Improving a minibinder against a molybdopterin synthase sulfur carrier subunit

The starting design is a helical minibinder of 93 residues that lies against the molybdopterin synthase sulfur carrier subunit from Chloroflexota, mainly through its second and third helices. All structures and effects on binding here are computed, not measured.

Target: MKVDFYATFRQIVGTKTVDFPLPQGSTLRQLIAEILRCYPQLRQELLDKNGELDRHVHVFINGRNAPFLENGLETILSLQDTVSLLPAVGGGKEPPSKFEVGYN

Starting design: DLLYEILDALEKLLEALEKSGNPQIKLYAEDHKDLIRKFKGRPLSDEEKKYLIKVALEAVVYFFGSFDKVADYLRKELGKSDEFINEMRKFAQ

Predicted starting complex, target first:
Amino acid sequence: MKVDFYATFRQIVGTKTVDFPLPQGSTLRQLIAEILRCYPQLRQELLDKNGELDRHVHVFINGRNAPFLENGLETILSLQDTVSLLPAVGGGKEPPSKFEVGYN
Amino acid sequence: DLLYEILDALEKLLEALEKSGNPQIKLYAEDHKDLIRKFKGRPLSDEEKKYLIKVALEAVVYFFGSFDKVADYLRKELGKSDEFINEMRKFAQ
Repeated sequence: MKVDFYATFRQIVGTKTVDFPLPQGSTLRQLIAEILRCYPQLRQELLDKNGELDRHVHVFINGRNAPFLENGLETILSLQDTVSLLPAVGGGKEPPSKFEVGYN
Repeated sequence: DLLYEILDALEKLLEALEKSGNPQIKLYAEDHKDLIRKFKGRPLSDEEKKYLIKVALEAVVYFFGSFDKVADYLRKELGKSDEFINEMRKFAQ
């Protein structure tokens, strides 16, 4: 199962893409559990205090036509899928700097 | 297809952000642009397009500072109509 880590997740993992050995038909919950077994420092980034997916994490599944968001963590994955994990910007912090293009 | 037009505009907005001198803005802009390009390689449902638009626009608005600043760029640099900008604004709410 291929996972692409984006933005600050990529910096924490140290690489963009990691292949996790999960069987066909594993759930997103099972994939997250394996990710955290390998990269425990991602727990505070991926999970909220209740052990559910943090609302500031965006998940994309490339390689299917069905919307994955309606099933959340119980989404069934196939081996042809690539799961992309992206942190939401902001999270109550100001941006590192404003982009300026000199117009109004 | 309006949703694909919005995604193309977002790609150009992310390219503008990528040219900023700030490493954090560049990191996020490059990765959101890569995400859009990765998904453009296959047919997307309207729900998938809308989700991708919401995520990418969230980042663009955050780094521009407001949707009004994004709208100014769309109008001045990309020549987008007020109708197009108003449709895109719906995803920033």

Residues belong to the binder unless marked as the target's. Helix 2 sets Tyr28, Leu35 and Phe39 against a largely nonpolar surface that includes target Tyr6, Phe60, Pro87 and Val89, while Asp31, Asp34 and Lys38 form salt bridges. Helix 3 covers target His58, Phe60 and Val89, and helices 1 and 4 meet the target's C-terminal tail. Each trial mutates the parent sequence, meaning the best design so far, and is compared with it.

Trial 1. What does L35K/A59I, in helices 2 and 3, do?

Prediction: The variant scores far below the parent sequence and cannot be placed reliably on the target. Leu35 had rested on target Tyr6 and Phe60, while Ala59 grazed target Val89. Burying a charge in that nonpolar patch is a plausible cause, though the bulkier Ile59 may contribute.

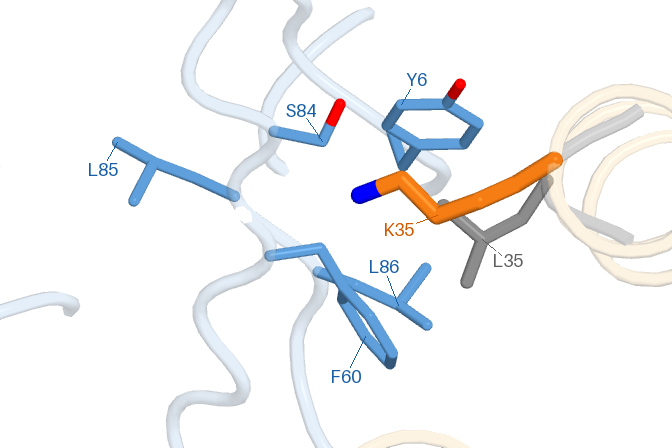
L35K laid onto the earlier pose near target Tyr6 and Phe60, with the old side chain gray, the new one orange and target residues blue. These views use one predicted model apiece and draw its polar contacts as dashes; a bond that most other predictions lack is treated as absent in the text.

Trial 2. How does K38N/D72H, in helices 2 and 4, fare?

Prediction: It scores about the same. Position 38 trades a salt bridge with target Asp4 for a hydrogen bond to target Tyr6, and position 72 leaves target Tyr103. Asp34 also loses its bridge to target Lys16, so neither charge pair seems essential.

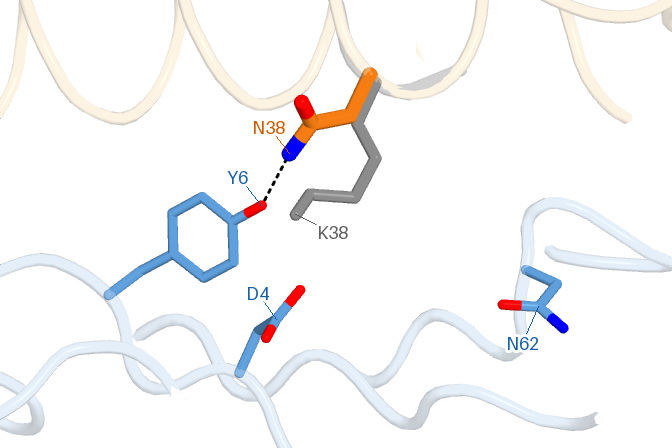
K38N beside target Asp4, Tyr6 and Asn62.

Trial 3. What follows from E47R/K69M, in helices 3 and 4?

Prediction: Modelled affinity hardly moves. Arg47, like the glutamate before it, only brushes the target. Met69 removes a positive charge near target Lys98 but makes no lasting contact, suggesting that this repulsion costs little.

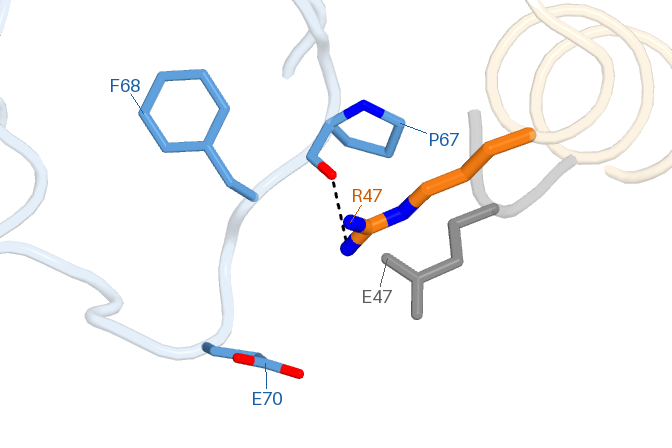
E47R near target Pro67, Phe68 and Glu70.

Trial 4. What happens with A59E/Y62W, both in helix 3?

Prediction: The variant is less likely to bind, by the model. Glu59 hydrogen-bonds to the backbone of target Val89, a residue alanine only grazed, and Trp62 adds target Glu94 and Pro96 to the tyrosine's contacts. These gains do not explain the decline, though partly burying a carboxylate might.

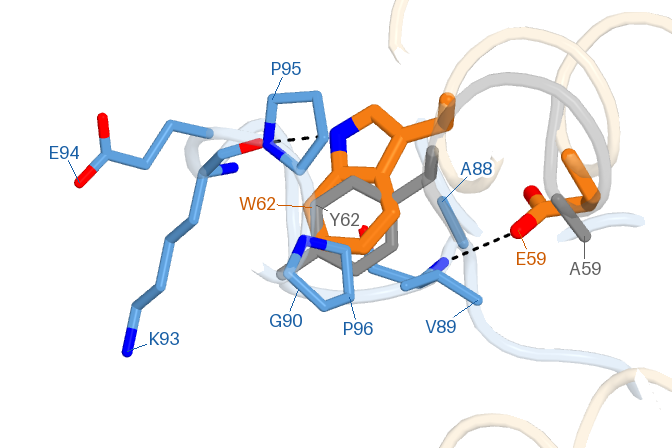
A59E/Y62W with target Ala88, Val89, Glu94, Pro95 and Pro96.

Trial 5. How does L27F/D31K, both in helix 2, compare?

Prediction: It scores far lower, with no trustworthy bound arrangement. Leu27 had touched target Ala7 and Gln11, while Asp31 paired with target Arg10 and hydrogen-bonded to the backbone of target Ala7. Lysine would face a like charge there, a likely penalty that cannot be separated from the effect of Phe27.

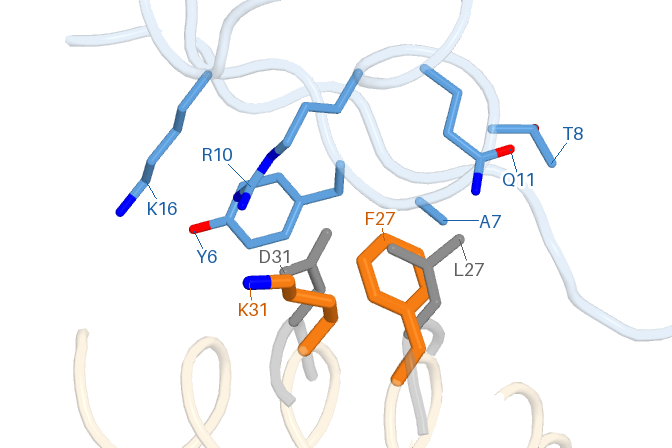
L27F/D31K near target Ala7, Arg10 and Gln11.

Trial 6. What is the effect of E58D/K76R, in helices 3 and 4?

Prediction: Binding is about as likely as before, by the model. The shorter Asp58 loses the hydrogen bond to target His58 and most of its contact with target Val89, and Arg76 loosens contact with target Tyr103. These interactions appear dispensable.

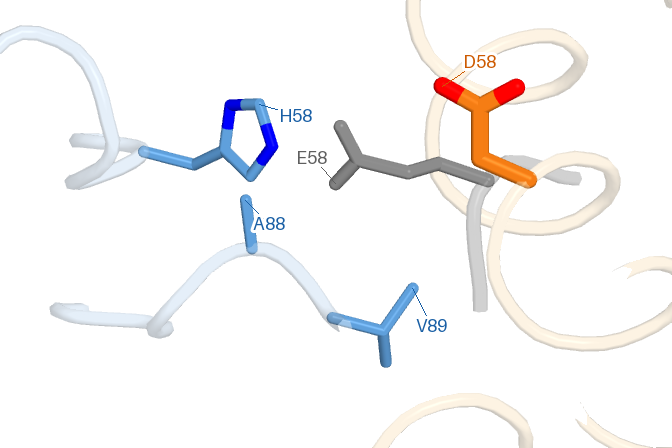
E58D beside target His58, Ala88 and Val89.

Trial 7. What does D31Y/K69W, in helices 2 and 4, do?

Prediction: Computed affinity falls steeply, and the binder's placement becomes uncertain. Tyrosine cannot reproduce the salt bridge from Asp31 to target Arg10. Since position 69 accepted methionine earlier, suspicion falls again on losing Asp31, although tryptophan's bulk could also matter.

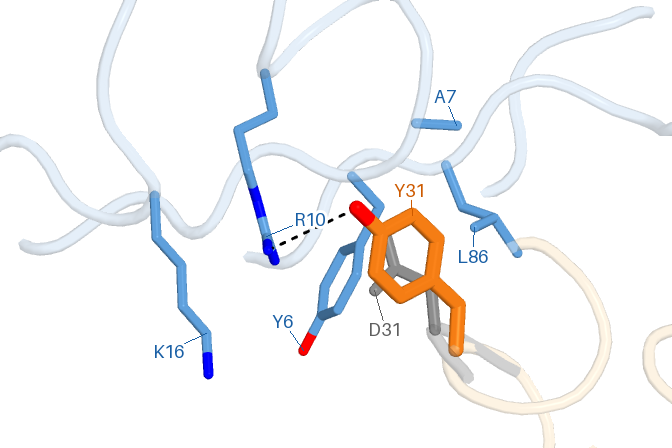
D31Y near target Tyr6, Ala7 and Arg10.

Trial 8. How does L35I/V55I, in helices 2 and 3, fare?

Prediction: It scores about level with the parent sequence, which remains the starting design. Ile35 keeps target Tyr6 and exchanges target Phe60 for target Leu86. Ile55 touches target His58 and Phe60 as valine did. Both sites seem to tolerate a similar aliphatic side chain.

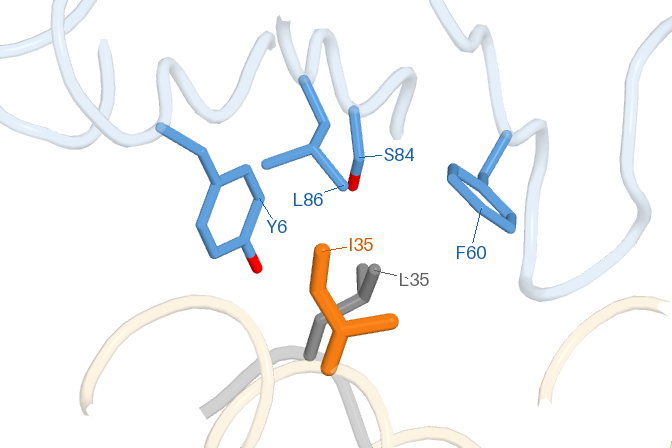
L35I among target Tyr6, Phe60 and Leu86.

Trial 9. What comes of R42L/E48D, in the loop after helix 2 and in helix 3?

Prediction: The variant scores far above the starting design and becomes the parent sequence. Glu48 scarcely reached target Arg64, whereas Asp48 lies against it and forms a salt bridge. Leu42 gives up arginine's hydrogen bond to target Asn62, and Leu44 settles onto target Gly63. The shorter acid may position its charge better, but either mutation could drive the gain.

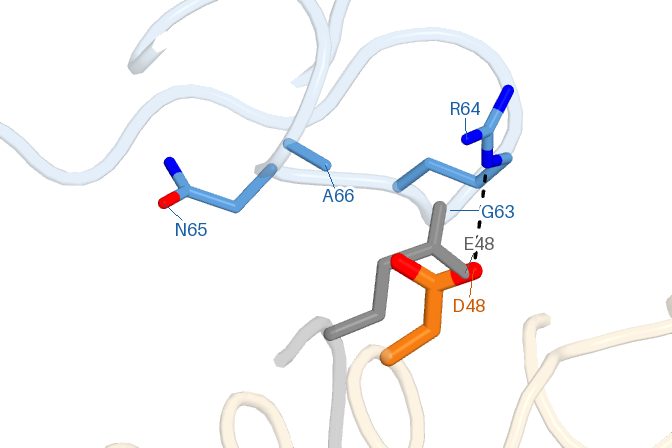
E48D beside target Gly63, Arg64 and Asn65.

Trial 10. What happens with Y28W/H32L, both in helix 2?

Prediction: Modelled affinity rises, and both mutations are carried forward. The larger ring at 28 leaves target Thr8 but adds target Leu86 and Ala88. Leu32 touches target Leu86, as histidine did. Better nonpolar coverage may explain the result, with the credit unresolved between the two.

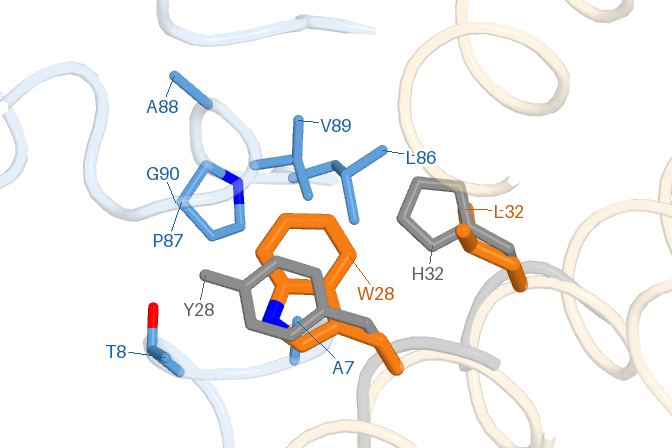
Y28W/H32L with target Ala7 and Leu86 through Val89.

Trial 11. How does L17Y/W28Y, in helices 1 and 2, compare?

Prediction: This variant is more likely to bind, by the model, and becomes the parent sequence. Leu17 had no stable contact by this stage, while Tyr17 reaches target Val101 and Gly102. The restored Tyr28 keeps tryptophan's packing partners and hydrogen-bonds to the backbone of target Pro87 and Val89, bonds absent at the start. Its hydroxyl, able both to donate and to accept, may suit this loop.

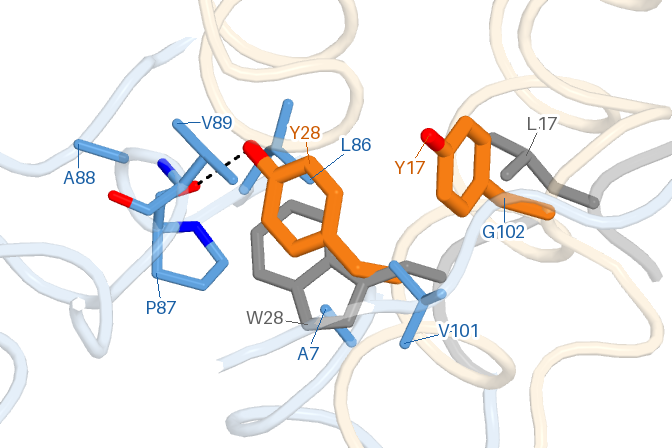
L17Y/W28Y with target Pro87, Val89, Val101 and Gly102.

Trial 12. What does Y51F/Y62R, both in helix 3, do?

Prediction: It scores about the same and is not kept. Phe51 loses the hydrogen bond to target His58 but still covers target Phe60 and Asn65. Arg62 retains target Val89 while releasing target Gly90 and Pro95. Neither the hydroxyl at 51 nor the ring at 62 seems necessary.

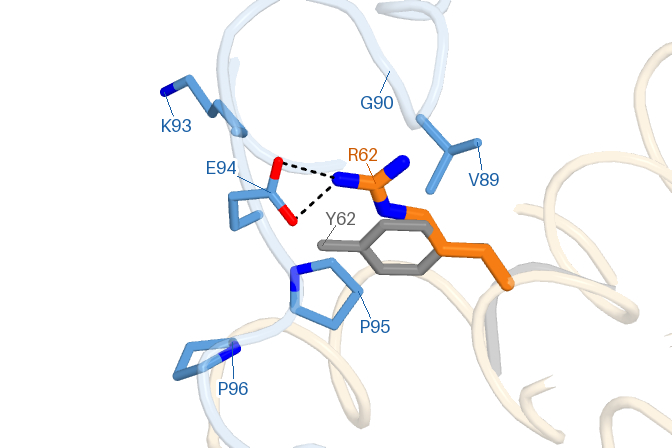
Y62R near target Val89, Gly90 and Pro95.

Trial 13. What follows from Y17H/G21I, in helix 1 and the next loop?

Prediction: Computed affinity is essentially unchanged, and the parent sequence stays. His17 loses target Val101 and Gly102, and position 21 has no lasting contact either way. This hints that trial 11 owed more to Tyr28 than to Tyr17.

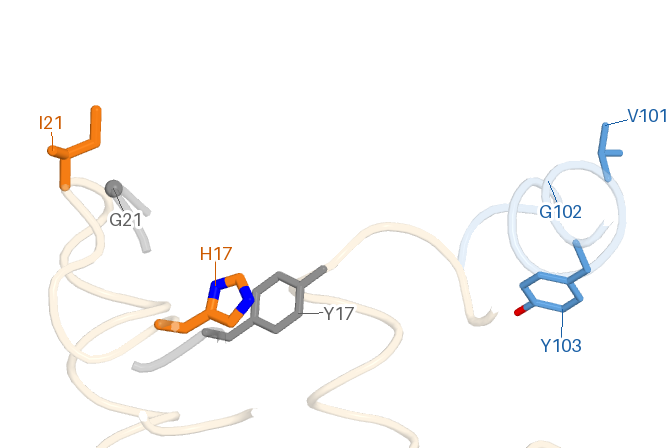
Y17H/G21I with target Val101, Gly102 and Tyr103.

Trial 14. How does K19A/L35F, in the loop after helix 1 and in helix 2, fare?

Prediction: It scores far below the parent sequence. Position 19 has no steady partner before or after. Phe35 keeps target Tyr6 but moves from target Leu86 to target Phe60, while Phe39 loses target Phe60 and Ser84. The new ring probably crowds out its neighbour.

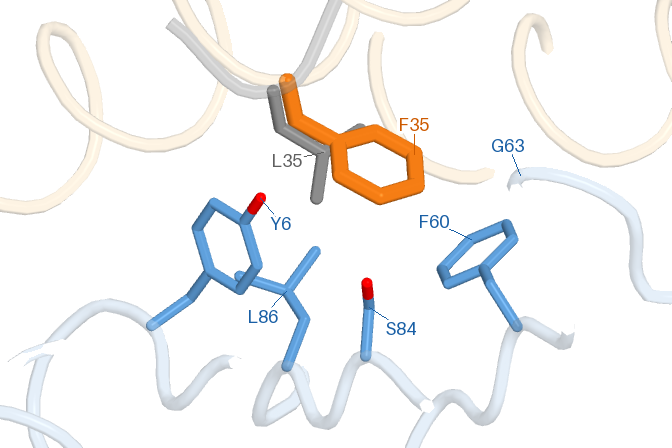
L35F among target Tyr6, Phe60, Ser84 and Leu86.

Trial 15. What is the effect of Y28Q/L35I, both in helix 2?

Prediction: The variant is far less likely to bind, by the model. Gln28 only skims target Ala7 and Val89, losing tyrosine's broad packing and backbone hydrogen bonds, and the binder shifts. Ile35 keeps leucine's partners and was tolerated earlier, so the missing ring is the likelier cause.

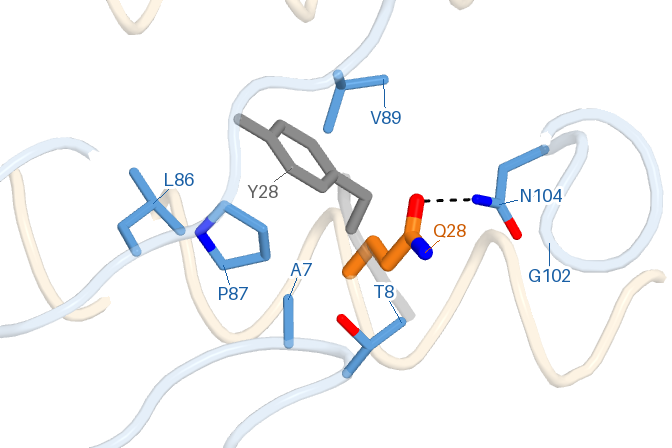
Y28Q near target Ala7, Pro87 and Val89.

Trial 16. What happens with L27P/D48I, in helices 2 and 3?

Prediction: Modelled affinity falls sharply. Pro27 loses leucine's contact with target Ala7 and only grazes target Gln11, while Ile48 loses aspartate's contact with target Arg64. Proline may distort the helix, and isoleucine cannot complement arginine's charge. Either could be responsible.

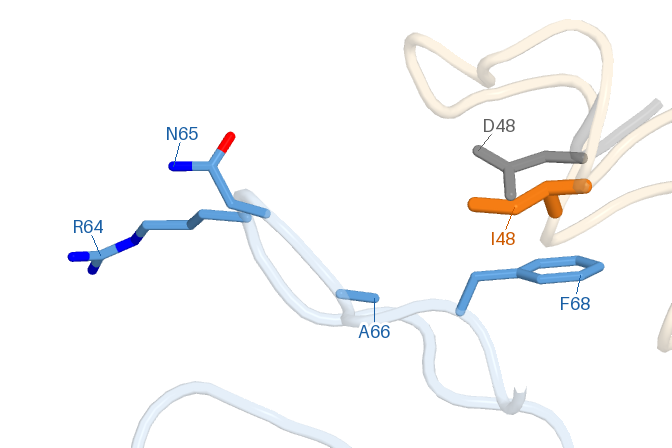
D48I near target Arg64, Asn65 and Ala66.

The best design overall comes from trial 11. It carries L17Y/H32L/R42L/E48D and scores far above the start, with a confidently predicted interface.

Final design: DLLYEILDALEKLLEAYEKSGNPQIKLYAEDLKDLIRKFKGLPLSDEDKKYLIKVALEAVVYFFGSFDKVADYLRKELGKSDEFINEMRKFAQ

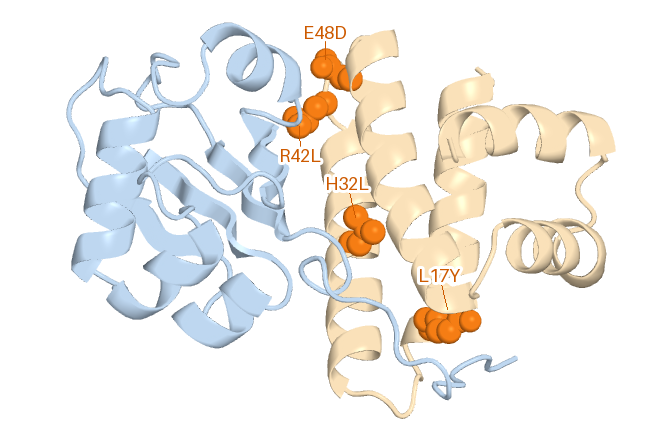
The final complex, with the target pale blue, the binder pale orange and side chains that differ from the start as orange spheres.

The predictions favor a binder anchored by helix 2, although paired mutations make each assignment an inference. Position 28 suits an aromatic ring, probably best a tyrosine that can bond to the backbone of target Pro87 and Val89. Position 31 suits aspartate, facing target Arg10 and the backbone of target Ala7. Position 35 suits leucine or isoleucine against target Tyr6 and Leu86, leaving room for Phe39 on target Phe60. Leucines at 32 and 42 and an aspartate at 48, beside target Arg64, complete the favored combination.

Positions 17, 38, 51, 58 and 76 appear more forgiving, and extra contacts alone do not ensure higher predicted affinity. The changes to avoid, by the model, are lysine or phenylalanine at 35, loss of the ring at 28 or the acid at 31, proline at 27 together with a nonpolar residue at 48, and glutamate at 59 together with tryptophan at 62.